Mutational analysis of a nanobody designed against a DUF2256 and DUF3253 domain-containing protein

The target is a bacterial DUF2256 and DUF3253 domain-containing protein: MTPEPKTCRSCGREITWRKKWERNWDEVAYCSAACRSHKISATDRKLEEAIRSLLAARAATSTICPSDAARAVSPDDWRELMEPARRAARRMVDAGEVDITQGGSVVDPSRAKGPIRIRRRP

The starting nanobody, numbered sequentially along its chain, is: EVQLLESGGGLVQPGGSLRLSCAASGFTYSFSYDSWVRQAPGKGPEWVSGIFSNSGYTYYADSVKGRFTISRDNSKNTLYLQMNSLRAEDTAVYYCARRDFGGTYNGRYFEYRGQGTLVTVSS

The two are predicted to dock like this:
Amino acid sequence: MTPEPKTCRSCGREITWRKKWERNWDEVAYCSAACRSHKISATDRKLEEAIRSLLAARAATSTICPSDAARAVSPDDWRELMEPARRAARRMVDAGEVDITQGGSVVDPSRAKGPIRIRRRP
Amino acid sequence: EVQLLESGGGLVQPGGSLRLSCAASGFTYSFSYDSWVRQAPGKGPEWVSGIFSNSGYTYYADSVKGRFTISRDNSKNTLYLQMNSLRAEDTAVYYCARRDFGGTYNGRYFEYRGQGTLVTVSS
């Protein structure tokens, strides 16, 4: 009998229970030491705000690409912000704010491969 | 206190052009999202275009791409919408909106909307 999976606070991916957390699972918030050390920055929060703004005035069926948010925050360095934008989107799925889609269908953020779209959750 | 005032609406024939302005005051933050939203009679609001103040990067609804251009003049705190090749379906009250995120980026924001300016496209 194992606890329900939870979401990494940094990358937004699923954390599956492991025996090493047997005595402190309630305290586990990160999937790895790298994510635990990856402090959520002002840039990461700007990416979340950009996603919210781009989706807020659009129809609920409208989607955006992570590059739309990356370019909003740093047009000169937007390629470097692509993975941060995907991480921001995954955290926002966990927060109940958005869905991640591929080919028009909602997908599991932890298992999606290839290009994604972001859609406002009603 | 941020205040937004739209102007530049009016009656124009199909194929014509108009330039809308949105004058802002009280603007103190470098990261904000400014947008135009329109509402046709009897319909819900429709997002038209947006621009982020820090990057100047612009976004357009598919229905207006290639015909409308959003821009800002930061020295005048003024947002513009240049509307070309106007069609009857562009008839609406046009509102400017601003979402200011504050300097802390803690998920809080302030949202402002003007009173609107009417655009009528009719022969």

All structures and binding changes described here are computational predictions, not experimental observations.

The first variant, R108N in CDR3, is predicted to boost binding over the starting design and becomes the current lead. Both arginine and the smaller, neutral asparagine only graze target E49, so the contacts do not explain the gain.

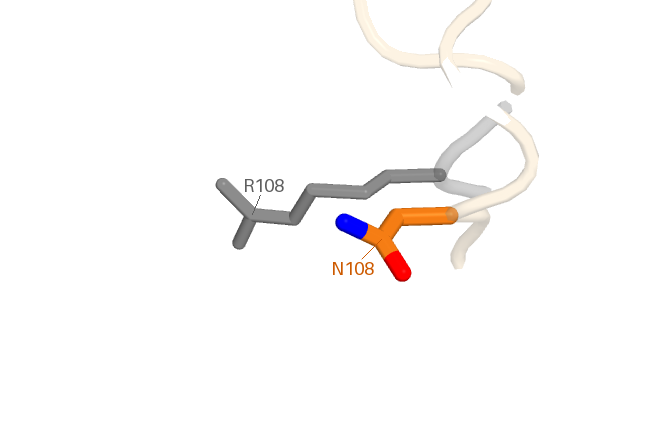
R108N, with no target residue near enough to draw; close-ups show old side chains in gray, new ones in orange and target residues in blue. Each close-up shows one of several predicted models, with close polar atoms joined by dashes; some don't hold up in repeat predictions, and the text doesn't count them.

Combining N54F in CDR2 with N108Y is computed to be unfavorable. Binder N54 hydrogen-bonds to the backbone of target A72 and V73, which phenylalanine merely brushes. Binder Y108 finds no lasting partner, and binder F31 leaves target K46. The loss cannot be assigned to either mutation, and neither is kept.

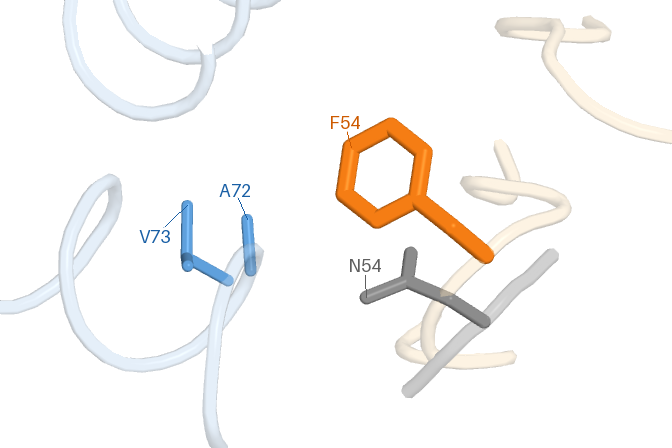
N54F beside target A72 and V73.

Y33F, in CDR1, gives a predicted loss and is set aside. The ring rests against target S53 with or without its hydroxyl, so there is no evident local cause. Farther away, binder Y105 separates from target K46, and the backbone of binder G107 loses its hydrogen bond to target E49.

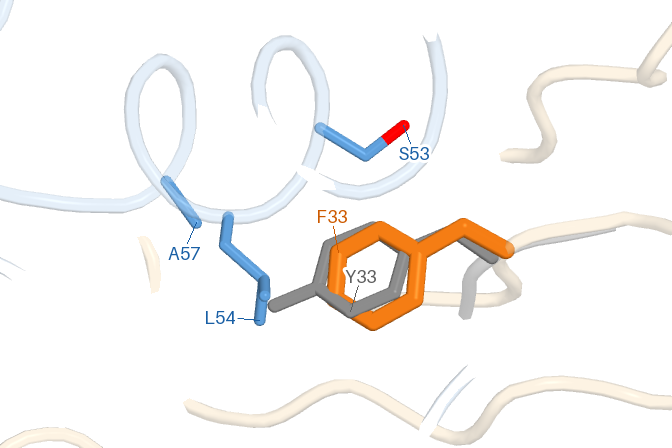
Y33F with target S53, L54 and A57.

Together, Y33F and N54F are computed to be favorable, and both join R108N in the current lead. The pose shifts: binder F33 stays on target S53, while position 54 trades its hydrogen bonds to the target backbone for packing against target K46. Binder F101 also reaches that lysine, whose long aliphatic stem can suit aromatic rings, and binder Y57 gains target A72.

The added packing may outweigh the loss, once again, of the Y105 and G107 contacts, as well as the approach of binder R99 to the similarly charged target R52. Each mutation has already appeared in an unfavorable variant, which suggests that context matters.

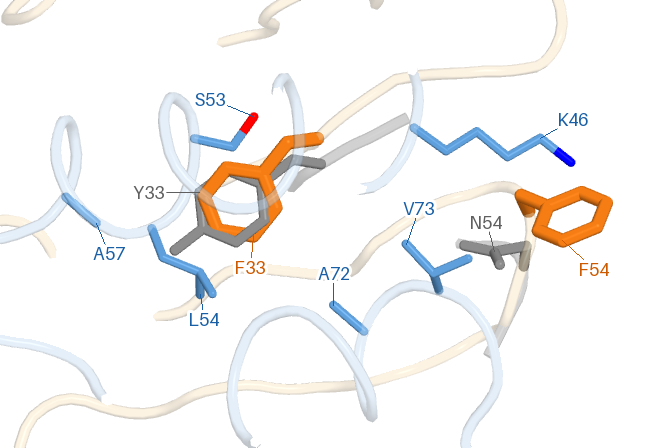
N54F and Y33F amid target K46, S53, L54, A57, A72 and V73.

F52W in CDR2 with Y105F in CDR3 is predicted to diminish binding sharply, and the pair is dropped. Binder F52 sits against A50, S53, L54 and A72 of the target, whereas tryptophan, in a shifted pose, misses the leucine. Binder residue 105 moves from target R52 to target K46 and E49. The indole may be too bulky for this largely nonpolar patch, although Y105F could also contribute.

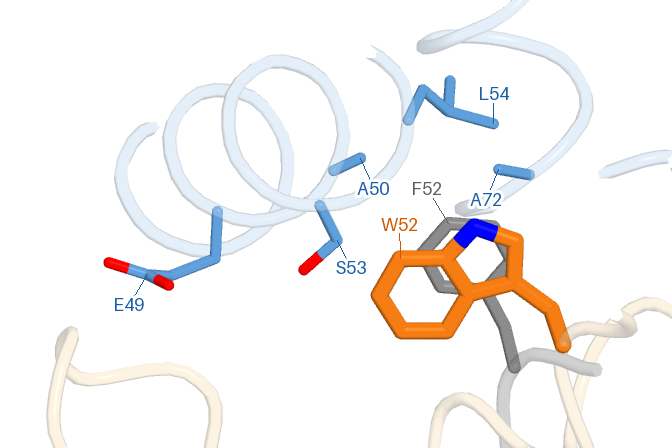
F52W with target E49, A50, S53, L54 and A72.

A predicted loss follows from F101Y in CDR3, so phenylalanine stays. The ring keeps target E49 but exchanges target K46 for R45. Among other changes, binder F31 also loses the lysine, while binder F33 gains target L54. The added hydroxyl may draw the ring into a less useful position.

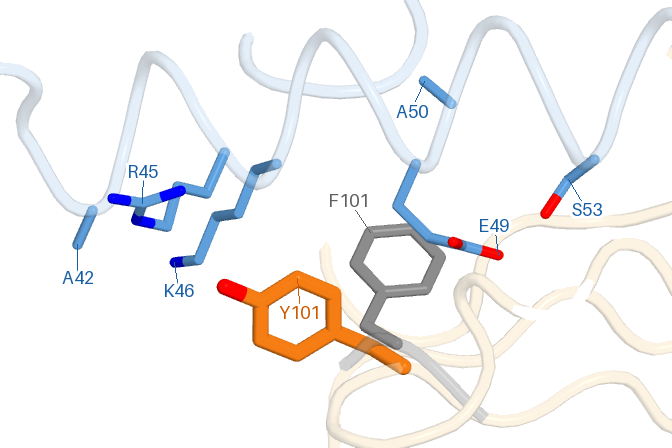
F101Y near target R45, K46, E49 and their neighbors.

The CDR3 mutation N106T leaves predicted binding about the same and is not adopted. Neither small polar side chain engages the target steadily, which is consistent with this tolerance.

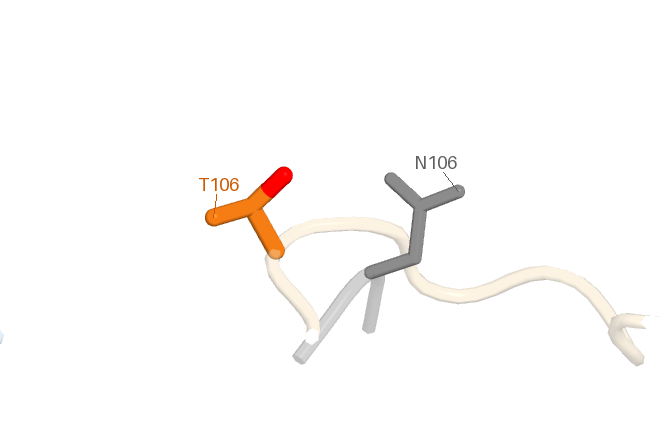
N106T, with no target residue within drawing distance.

Y59W, in CDR2, is computed to be roughly neutral, and the current lead stands. Both rings lie against target L54, but tryptophan replaces a hydrogen bond to target R58 with packing against target D68, and binder N108 picks up target A56. These exchanges may simply cancel.

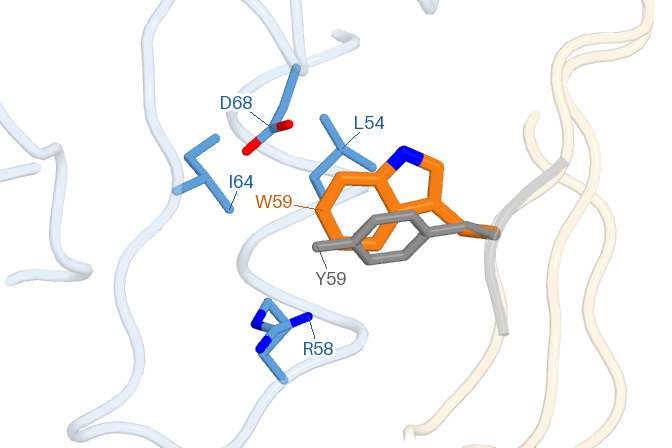
Y59W with target L54, R58, I64 and D68.

Pairing F52Y with the CDR3 mutation G107F brings a large predicted loss, and both are discarded. The variant cannot be placed reliably on the target, so only the old contacts offer clues. A hydroxyl may be poorly accommodated among target A50, L54 and A72. Alternatively, replacing a flexible glycine that skims target R52 and A56 with a bulky ring may distort the loop.

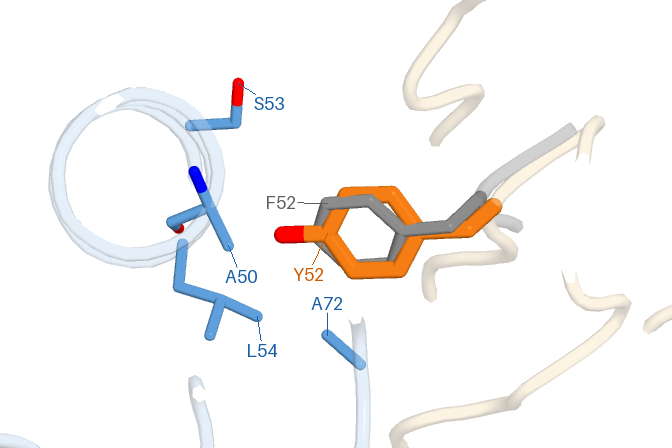
F52Y with target A50, S53, L54 and A72.

With Y109I in CDR3, predicted binding is essentially unchanged, and tyrosine is retained. The tyrosine only just reaches target A56, whereas the branched isoleucine nestles against target A56 and A57. Binder N108 meanwhile loses target R120, which may offset the closer nonpolar fit.

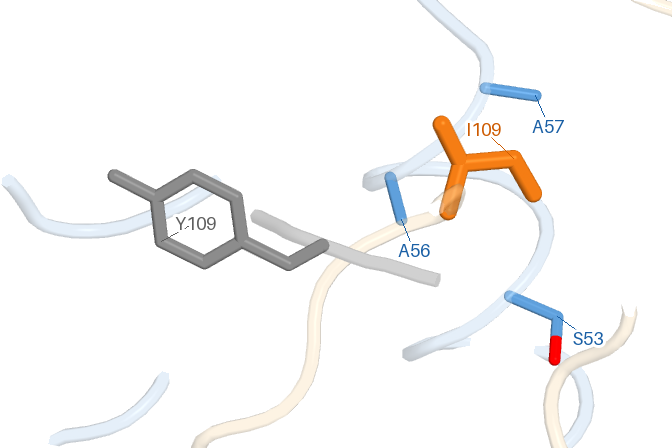
Y109I beside target S53, A56 and A57.

S55D, in CDR2, is computed to be strongly unfavorable and is rejected. The serine hydrogen-bonds to the backbone of target A72 and fits against target P75, while the aspartate variant yields no dependable pose. Aspartate is larger and, when charged, cannot donate a side-chain hydrogen bond, so it probably suits this close approach to the backbone poorly.

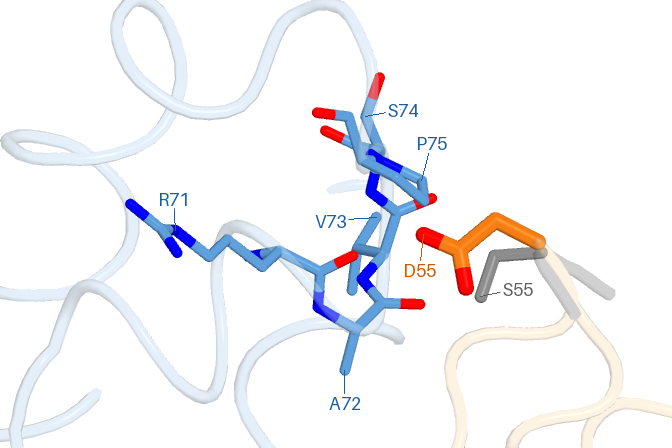
S55D, laid onto the earlier design's pose, with target R71 through P75.

The variant carrying Y57I in CDR2 and Y105E is predicted to diminish binding greatly, leaving the current lead in place. Binder Y57 spans target R71, A72 and P75, but isoleucine keeps only the proline. Binder residue 105 gives up packing against target R52 for a backbone hydrogen bond with target R45. In the altered pose, binder S55 and F101 also lose packing. Removing either broad aromatic surface could be responsible.

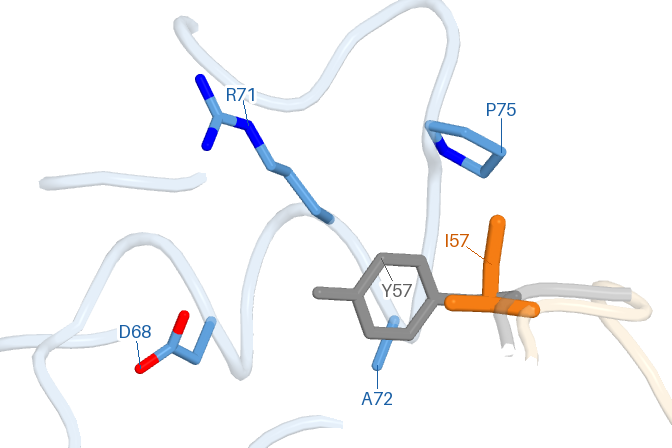
Y57I with target D68, R71, A72 and P75.

For F52Y combined with G102Y in CDR3, the result is a large predicted loss, and neither is carried forward. No trustworthy pose emerges, and binder G102 has no stable target contact to lose. Both variants containing F52Y behave alike, which casts suspicion on the hydroxyl, but each also replaces a loop glycine with an aromatic residue, so the cause is unresolved.

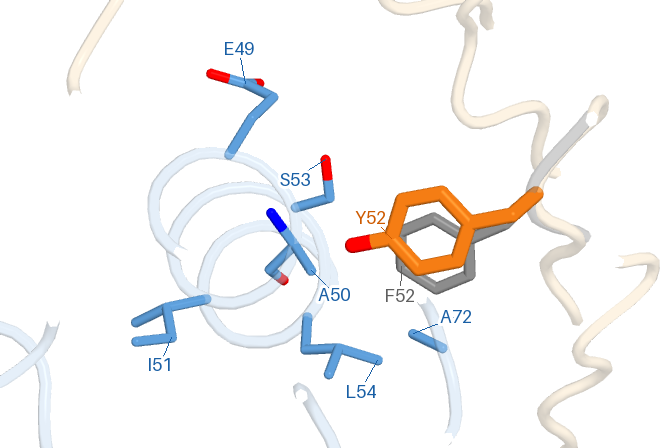
F52Y, laid onto the earlier design's pose, with target residues including A50, S53, L54 and A72.

G102S yields a predicted gain and enters the current lead. Neither glycine nor serine holds a target contact, so the effect seems indirect, perhaps through the conformation of CDR3. Binder F33 gains target L54, framework W47 of the binder gains target R58, and binder Y59 hydrogen-bonds to the backbone of target A72. Binder R99 moves away from target R52, plausibly easing repulsion, although binder F31 and F101 release target K46.

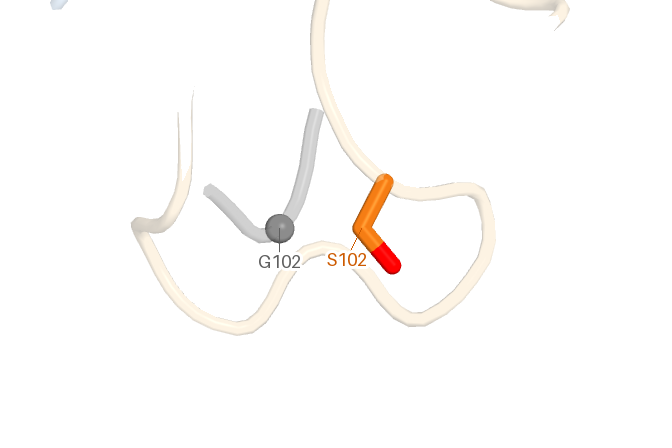
G102S, with no target residue close enough to show.

T104G with N108Y, both in CDR3, is computed to be unfavorable and is not kept. Binder residue 104 loses a glancing contact with target R45, and residue 108 has no steady partner before or after. Binder W47 parts from target R58, and at target K46 binder F31 replaces binder Y105. A change in loop shape could account for this, but the two mutations cannot be separated.

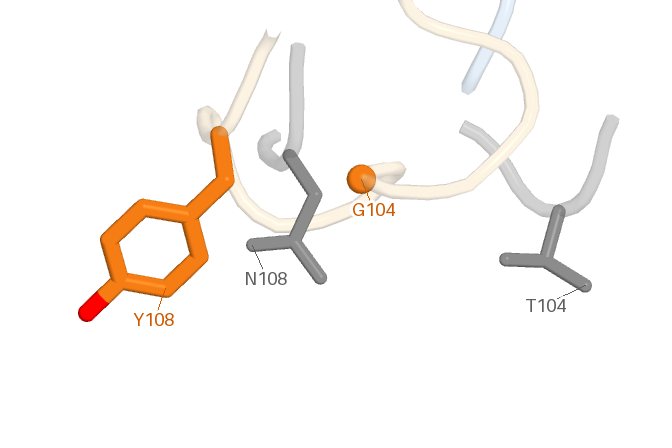
T104G and N108Y, with the old binder laid onto the new pose and no target residue near enough to draw.

The best design overall carries Y33F, N54F, G102S and R108N, and shows a large predicted gain over the start with a confidently modelled interface.

Its sequence is: EVQLLESGGGLVQPGGSLRLSCAASGFTYSFSFDSWVRQAPGKGPEWVSGIFSFSGYTYYADSVKGRFTISRDNSKNTLYLQMNSLRAEDTAVYYCARRDFSGTYNGNYFEYRGQGTLVTVSS

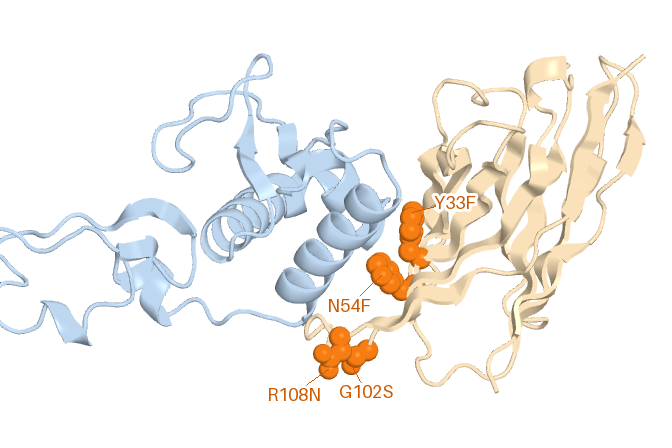
The final complex, with the target in pale blue, the binder in pale orange and side chains that differ from the start as orange spheres.

Against this target, the predictions favor aromatic side chains spread over a mostly helical surface. Binder F52 covers target A50, S53, L54 and A72, supported by binder F33 on target S53 and L54 and binder W47 on target A57 and R58. Phenylalanines at binder positions 33 and 54 are favored as a pair, the latter ending up against target V73. Binder position 55 appears to need a small hydrogen-bond donor for the backbone of target A72, and position 57 supplies a broad ring across target R71, A72 and P75. Binder Y59 adds packing and hydrogen bonds to the backbone of target D68 and A72, though tryptophan is tolerated there.

In CDR3, binder R99 forms a salt bridge with target E49 and a hydrogen bond with target S53, while binder F101 and Y105 between them cover the charged target residues R45, K46 and E49. Serine at binder position 102 and asparagine at 108 are favored despite making no steady target contact. The predictions argue against aspartate at binder position 55 and tyrosine at 101. Less certainly, because the evidence comes from paired mutations, they also discourage enlarging binder F52, removing the rings at 57 and 105, and introducing bulky aromatics at 102, 107 or 108.